User: This antibody Fv covers a mostly helical surface, plus an adjoining loop, on the Bacillota flagellar export chaperone FliS.

Target: MNDPYKNYKDNSINTMTRGEQLILLLDKAVQRLTIVSLMMEDGNFTEAIINLNKTRDIFNYLMACLDKKFEFATDLLQLYSFINAEIVKAAGKKDKTAIDNLIPIVIELRDTWKEAEKLARINK

Starting binder: VH: EVQLQESGPSLVKPSQTLSLTCSVTGDTQYTGRWNWIRKFPGNKLEYMGYIFFNDNTKYNPSLKSRISITRDTSKNQYYLQLNSVTTEDTATYYCARNSLFYGLKYWGQGTTLTVSS VL: DVLMTQTPLSLPVSLGDQASISCRSSQSLLDEDGFNYLEWYLQKPGQSPKLLIYKASNRASGVPDRFSGSGSGTDFTLKISRVEAEDLGVYYCFQHLHGSYTFGAGTKLELK

Predicted starting complex, target first:
């Protein structure tokens, strides 16, 4: 499995909590999908597909790390699977609208993790 | 900000089907479940069931033969049907939303439904 | 079904009092992940229920620190260190570990 943290300094990753690292990956996914939308608008489908594959690597990593024993883990797995499947479909059809529809979904997921991490810090 | 609003009839006759709608505005379609809860006269709360973004449902076993929860993604609406009602189904009905990580944070205002002949 | 027993059912207080509400479940709410699947809700007159505490001891966003939850397994407690007028209403515990998720019968916090 590709290491989605490869673009970051080792010291920065080593000092982050697991929740902060996960939020960083979701931020990266939003950034890549935003860039893909612009690339598709410009007709640059080769670079768009490269970035979509890197986005798939993020969600494959998140699914592989998910502990299936927790009740809400199944809900997360279903959502990650859905996003990954939509990426594959959008890449195959070169469908910019499908990418644009995914961006707010990934933002919602990132923001949900941010709120959970904030509440965990407040409650020790 | 997520907002939920229940709507539907205020009166239903015994043996009929009650049907209620939960309309949702604001962000959040994918990271939580849409739940139905009811409060009986006397302040007893009962959890009824949920639906998730992919149409997966879970129902209270005591209601399993009568309950259906569905959704319409294009309208951001969630529906409760309860078949073969009796006067014991008279209650205030709430829709509520949890997030993936914590409890029922968002609640509608509730709608009171009376089952009476 | 999991039975959730709250005591007391009615709790008269004066403003400024400490208040303590007990919730006992017929089955353990502590899962293998180390979390207790127990929540506390407050319903004020004319309002919808509001989440106070999740996972037995974590305050929801915006809940004052005079509210605290404790306990594990089958025995849980909600405490209010100094009751204010806005705290009056019915308190419910709620379990969501076992299949037919269940509420306690409620505890009415009211003025003497």
């Amino acid at each position: 499995m590709n290491d989605p943290y490869k673009n970051y300094k080792d010291n920065s990753i080593n000092t982050m909590t697991r929740g902060e690292q996960l939020i960083l990956l979701l931020d990266k996914a939003v950034q890549r999908l935003t860039i893909v939308s612009l690339m598709m608008e410009d007709g640059n489908f080769t670079e768009a597909i490269i970035n979509l594959n890197k986005t798939r690597d993020i969600f494959n990593y998140l699914m592989a790390c998910l502990d299936k024993k927790f009740e809400f883990a199944t809900d997360l797995l279903q959502l990650y699977s859905f996003i990954n499947a939509e990426i594959v479909k959008a890449a195959g059809k070169k469908d910019k609208t499908a990418i644009d529809n995914l961006i707010p979904i990934v933002i919602e997921l990132r923001d949900t993790w941010k709120e959970a991490e904030k509440l965990a810090r407040i409650n020790k | 900000e997520v907002q939920l609003q229940e709507s539907g009839p205020s009166l239903v006759k015994p043996s009929q089907t009650l049907s209620l709608t939960c309309s949702v505005t604001g962000d959040t379609q994918y990271t939580g479940r849409w739940n139905w809860i009811r409060k009986f006269p006397g302040n007893k709360l009962e959890y009824m069931g949920y639906i998730f973004f992919n149409d997966n449902t879970k129902y209270n076993p005591s209601l399993k033969s009568r309950i259906s929860i569905t959704r319409d993604t294009s309208k951001n609406q969630y529906y409760l049907q309860l078949n073969s009602v009796t006067t014991e189904d008279t209650a205030t009905y709430y829709c509520a939303r949890n997030s993936l990580f914590y409890g029922l944070k968002y609640w509608g205002q509730g709608t009171t439904l009376t089952v009476s002949s | 079904d999991v039975l959730m027993t709250q005591t007391p059912l009615s709790l008269p207080v004066s403003l400024g009092d400490q208040a303590s509400i007990s919730c006992r479940s017929s089955q353990s709410l502590l899962d293998e992940d180390g979390f207790n699947y127990l929540e506390w809700y407050l319903q004020k007159p004319g309002q919808s229920p509001k989440l106070l505490i999740y996972k037995a001891s974590n305050r929801a966003s915006g809940v004052p620190d005079r509210f605290s939850g404790s306990g594990s397994g089958t025995d849980f407690t909600l405490k209010i260190s100094r009751v204010e007028a806005e705290d009056l209403g019915v308190y419910y515990c709620f379990q969501h570990l076992h299949g037919s998720y269940t509420f306690g019968a409620g505890t009415k916090l009211e003025l003497k």

What lies on that surface?

Advisor: Nonpolar residues such as Phe70, Phe72, Leu79 and Trp113 mix with acidic Glu71, Asp75 and Glu108. Target residues go unprefixed; H: and L: mark the binder's heavy and light chains, each numbered sequentially. Every structure and effect on binding here comes from computation, not experiment.

User: Would H:Y30R, H:N56L and L:S61K likely compromise the binder's hold?

Advisor: Yes, likely severely. H:Tyr30 lies against Leu79, Phe82 and Ile105, H:Asn56 hydrogen-bonds to Gln78, and L:Ser61 grazes Glu115 and Leu119. The variant has no reliable pose, but arginine may suit that greasy patch poorly. The starting design remains the parent sequence.

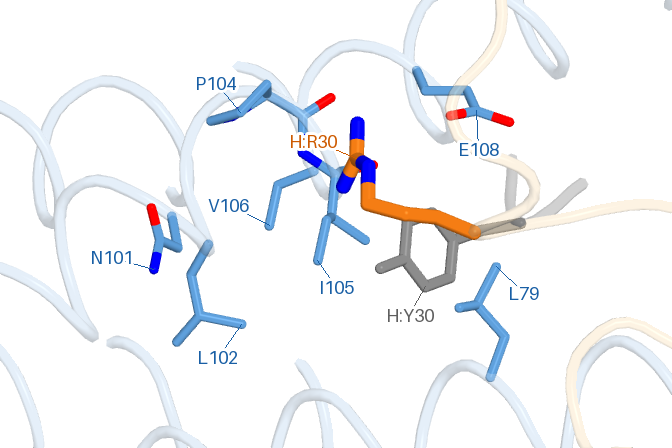
H:Y30R overlaid on the parent's pose near Leu79 and Ile105, with the old side chain gray, the new orange and target residues blue. Dashes in these pictures mark polar contacts in a single prediction; a bond that most other predictions lack is treated as absent in the text.

User: What happens with H:T31L, L:E32S and L:L97R?

Advisor: Binding probably improves. H:Thr31 hydrogen-bonds to Glu108 and Thr112; leucine gives that up but reaches Leu79 while still touching Glu108 and Leu109, plausibly a better nonpolar fit. Neither new light-chain residue makes steady contact, though no edit is isolated. This becomes the parent sequence.

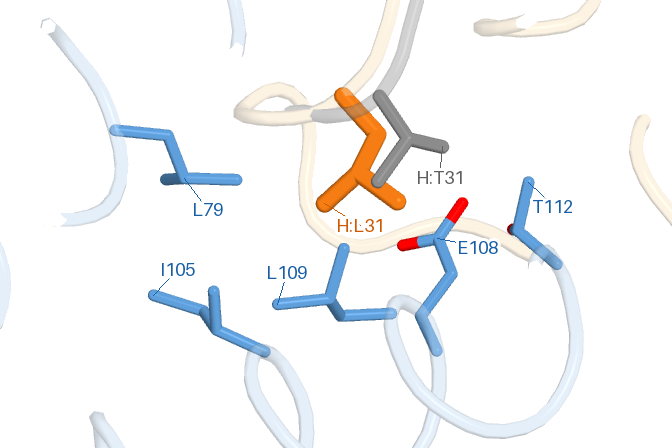
H:T31L beside Leu79, Glu108 and Leu109.

User: What's the likely effect of H:F53M and L:N58S?

Advisor: Likely a large loss, with no dependable pose. H:Phe53 rests on Gln78, Leu79 and Phe82, and L:Asn58 on Asn123. Flexible methionine may replace a flat ring poorly.

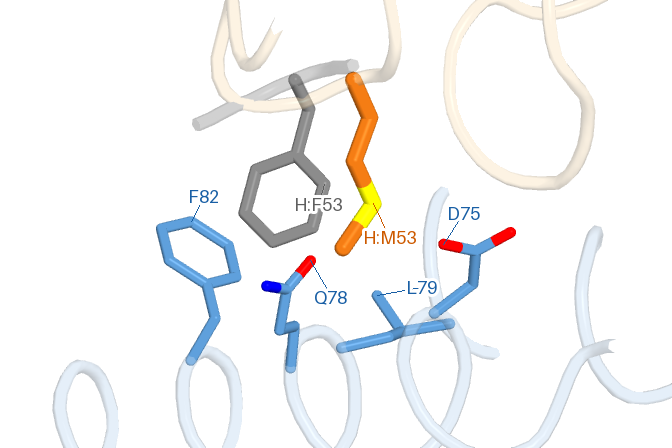
H:F53M near Gln78, Leu79 and Phe82.

User: Could L:Y54N and L:N58K cost the binder some grip?

Advisor: Yes, the predicted grip loosens. Lysine keeps the Asn123 contact, but framework residue L:Tyr54 brushes Leu119 and Asn123, and asparagine loses that touch. Such small changes don't clearly explain the result.

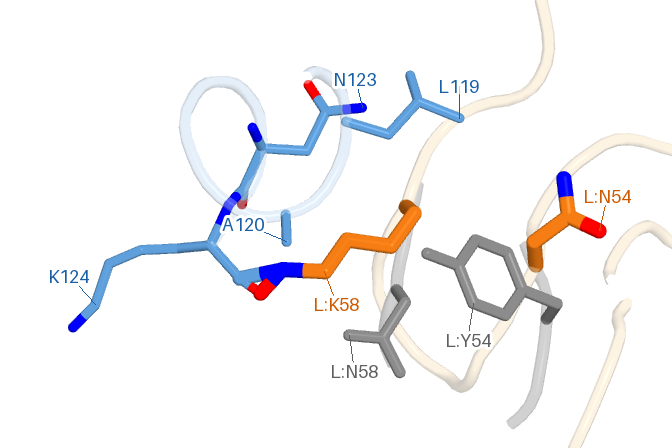
L:Y54N and L:N58K near Leu119 and Asn123.

User: True or false: H:R33S with L:Y54A strengthens binding.

Advisor: False; predicted binding gets much weaker, and the pose is uncertain. H:Arg33 lies on Phe72 and forms a salt bridge with Asp75, which serine cannot do. Alanine also removes the ring beside Leu119.

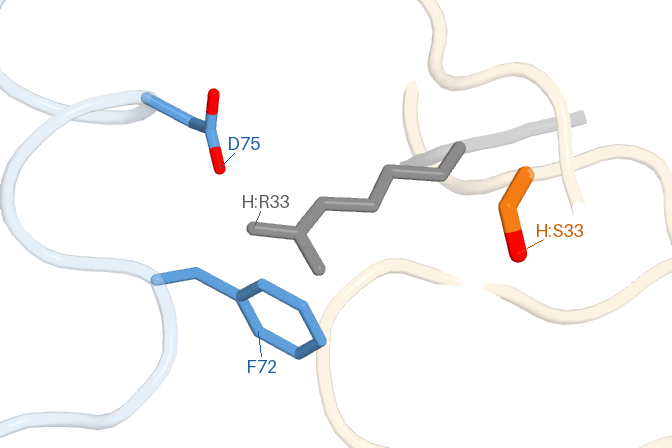
H:R33S near Phe72 and Asp75.

User: Should I expect H:Y30S and H:F101M to leave binding intact, or change it?

Advisor: Expect a change, much for the worse. H:Tyr30 covers Phe82 and Ile105, while H:Phe101 nestles among Phe70, Thr112, Trp113 and Ala116. No convincing pose emerges, perhaps because both patches lose an aromatic partner.

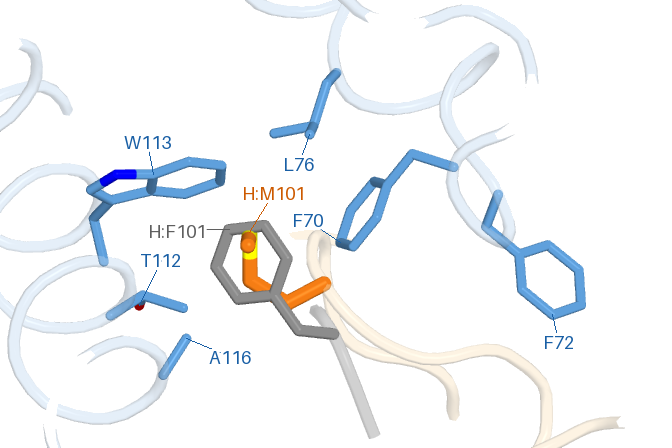
H:F101M among Phe70, Thr112, Trp113 and Ala116.

User: Would H:Y102W and L:R59N likely compromise the hold?

Advisor: Probably, though this prediction is uncertain. Tryptophan touches Glu115, Ala116 and Leu119 but lacks tyrosine's hydrogen bond to the Ala116 backbone. The backbone hydrogen bond from L:Arg59 to Asn123 also goes. Extra packing may not repay those losses.

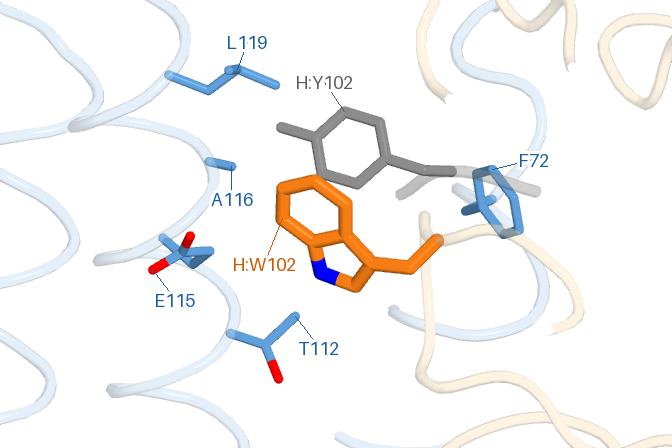
H:Y102W beside Glu115, Ala116 and Leu119.

User: What happens with H:L31F, H:F53Y and L:S61G?

Advisor: Binding probably deteriorates sharply, leaving no trustworthy pose. H:Leu31 and H:Phe53 both touch Leu79, so a bulkier ring and an added hydroxyl might crowd that area. L:Ser61 is only at the fringe.

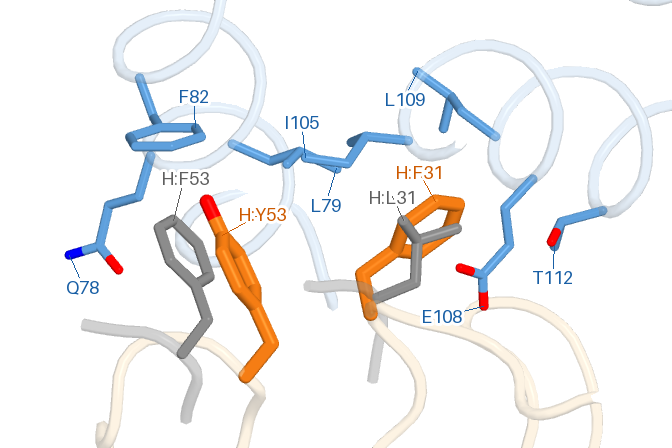
H:L31F and H:F53Y around Leu79, Phe82 and Leu109.

User: What's the likely effect of H:L100Q and H:F101M?

Advisor: Likely a heavy loss, without a settled pose. H:Leu100 sits against Leu76 and Thr112, where polar glutamine may be unwelcome, and its neighbour loses the ring facing Trp113.

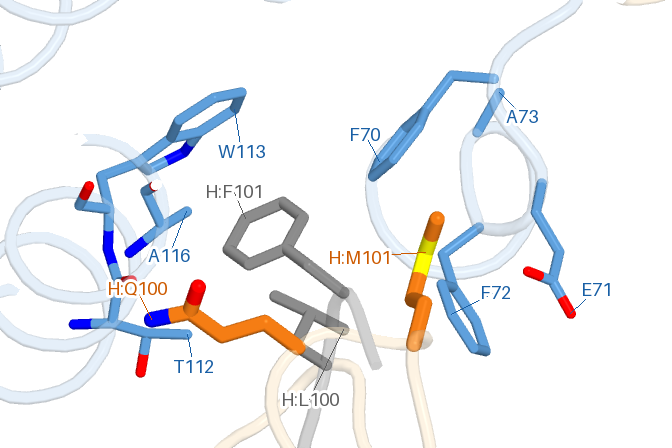
H:L100Q and H:F101M overlaid on the parent's pose near Phe72, Thr112 and Trp113.

User: Could H:T28S, H:F101M and L:D33N cost some grip?

Advisor: Yes, the modelled grip loosens greatly. Serine keeps a backbone hydrogen bond to Glu108 but loses threonine's side-chain bond there and its packing against Pro104 and Ile105. Methionine retains Phe70, Trp113 and Ala116 but drops Thr112. L:Asn33 gains a hydrogen bond to the Lys69 backbone, apparently too little compensation.

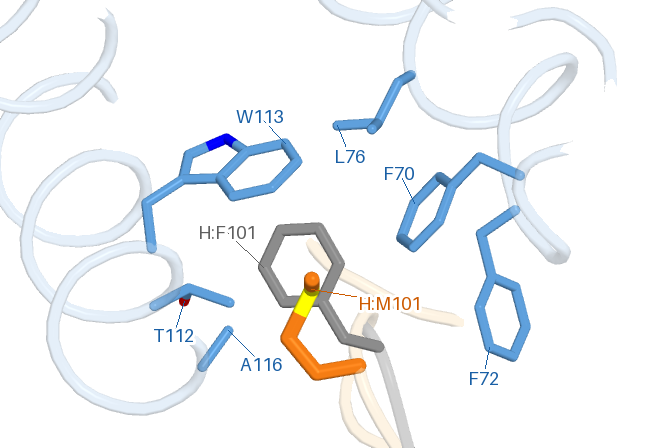
H:F101M near Phe70, Thr112 and Trp113.

User: True or false: H:F101T with L:R59N strengthens binding.

Advisor: False; computed binding gets far weaker, with no reliable pose. Threonine is probably too small to span Phe70 and Trp113. L:R59N also appears in the milder round with H:Y102W, which casts suspicion on losing H:Phe101.

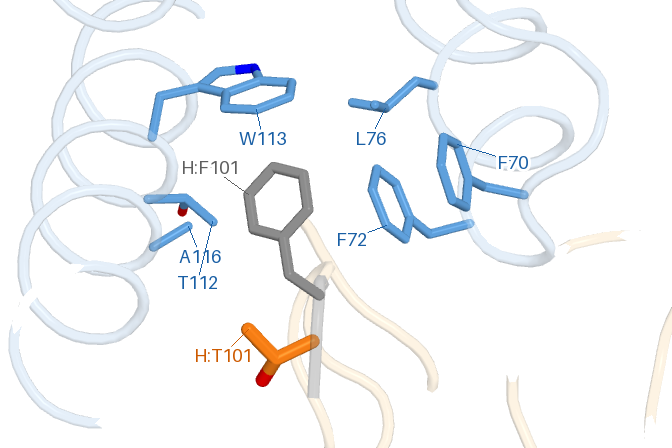
H:F101T near Phe70, Trp113 and Ala116.

User: Should I expect H:N54Q and L:Y101F to leave binding intact, or change it?

Advisor: Expect a change for the better. H:Asn54 hydrogen-bonds to Gln78, whereas the longer glutamine leans on Phe82. L:Phe101 skims Glu71, where tyrosine has no steady contact, and H:Tyr50 gains a hydrogen bond to Asp75. Any of these could help. This becomes the parent sequence.

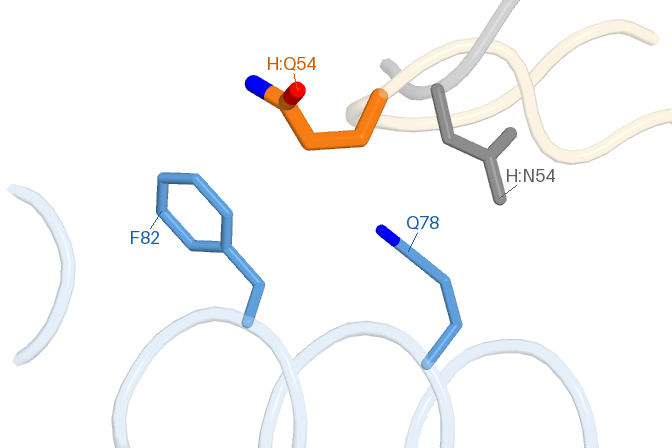
H:N54Q near Gln78 and Phe82.

User: Would H:Q29F, H:Y30N and L:F35I likely compromise the hold?

Advisor: Yes, likely badly, and the pose is unresolved. H:Gln29 touches Glu108, H:Tyr30 covers Pro104 and Ile105, and L:Phe35 meets Ala120. Placing a ring beside an acid while removing rings from nonpolar contacts may mismatch the surface.

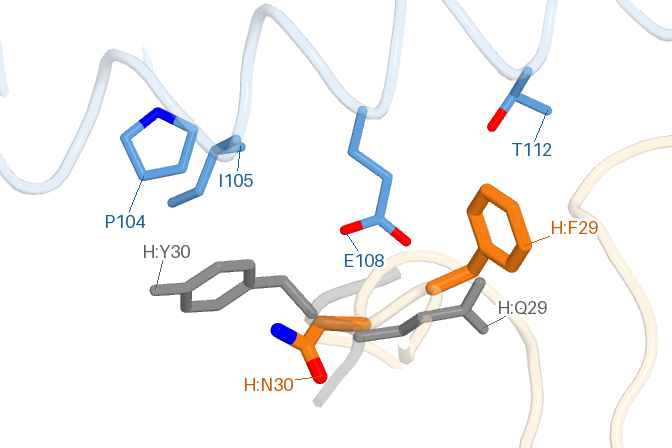
H:Q29F and H:Y30N near Pro104, Ile105 and Glu108.

User: What happens with H:R33K and L:D33E?

Advisor: Binding probably deteriorates greatly, and the pose shifts. H:Arg33 here pairs with Glu71 and Asp75 and lies on Phe72; lysine keeps only Asp75, suggesting that charge alone is insufficient. L:Asp33 touches Phe70, whereas glutamate approaches the like-charged Asp67.

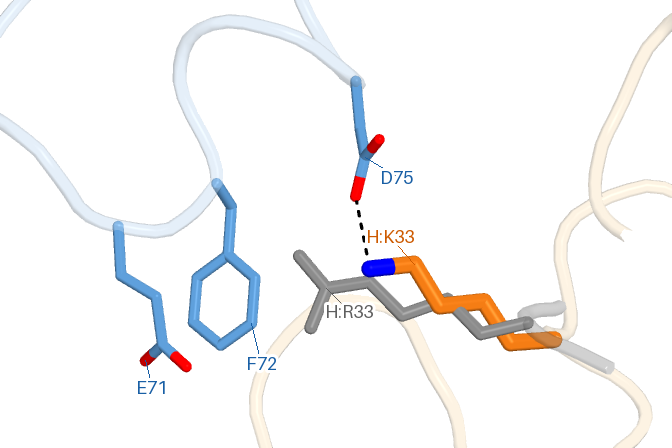
H:R33K near Glu71, Phe72 and Asp75.

User: What's the likely effect of H:L31W and L:D33E?

Advisor: Likely a large loss, with no credible pose. Tryptophan may overfill leucine's place by Leu79 and Leu109, but L:D33E could again be responsible.

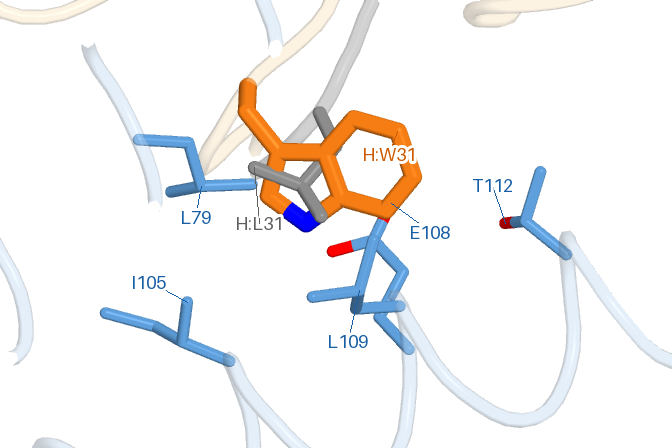
H:L31W beside Leu79, Glu108 and Leu109.

User: Could H:Q29S and L:D31F cost some grip?

Advisor: No, the predicted grip tightens. Serine hydrogen-bonds to Glu108, which glutamine merely touches. L:Asp31 contacts Phe70 and bonds to the Glu71 backbone; phenylalanine instead spreads across Asp67, Lys69 and Phe70, removing negative charge beside an acidic loop. Either edit could contribute, and both enter the parent sequence.

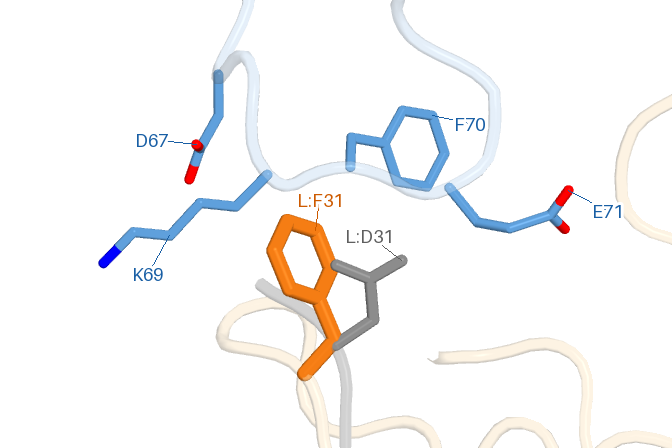
L:D31F against Asp67, Lys69 and Phe70.

User: Which design comes out best?

Advisor: That one, with a confidently modelled interface and far better predicted binding than the start. It carries H:Q29S, H:T31L, H:N54Q, L:D31F, L:E32S, L:L97R and L:Y101F.

Final binder: VH: EVQLQESGPSLVKPSQTLSLTCSVTGDTSYLGRWNWIRKFPGNKLEYMGYIFFQDNTKYNPSLKSRISITRDTSKNQYYLQLNSVTTEDTATYYCARNSLFYGLKYWGQGTTLTVSS VL: DVLMTQTPLSLPVSLGDQASISCRSSQSLLFSDGFNYLEWYLQKPGQSPKLLIYKASNRASGVPDRFSGSGSGTDFTLKISRVEAEDLGVYYCFQHRHGSFTFGAGTKLELK

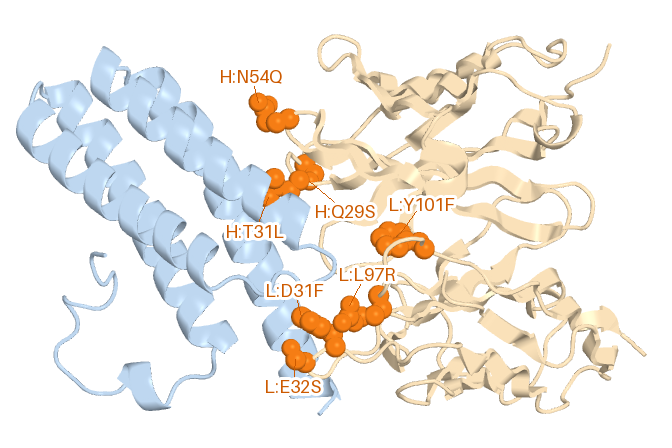
The final complex, with the target pale blue, the binder pale orange and side chains differing from the start as orange spheres.

User: What does this target want from a binder?

Advisor: The predictions favor aromatic rings on its nonpolar patches: H:Tyr30 and H:Phe53 around Ile105 and Phe82, H:Phe101 by Trp113, and L:Phe31 on Phe70. They favor leucine at H:31 and H:100, arginine at H:33 for Glu71 and Asp75, and hydrogen-bond donors such as H:Ser29 for Glu108 and H:Tyr102 for the Ala116 backbone.

Since every round combines edits, individual preferences remain inferences. The predictions argue against replacing the heavy-chain rings, enlarging H:Leu31, shortening H:Arg33 or extending an acid toward Asp67.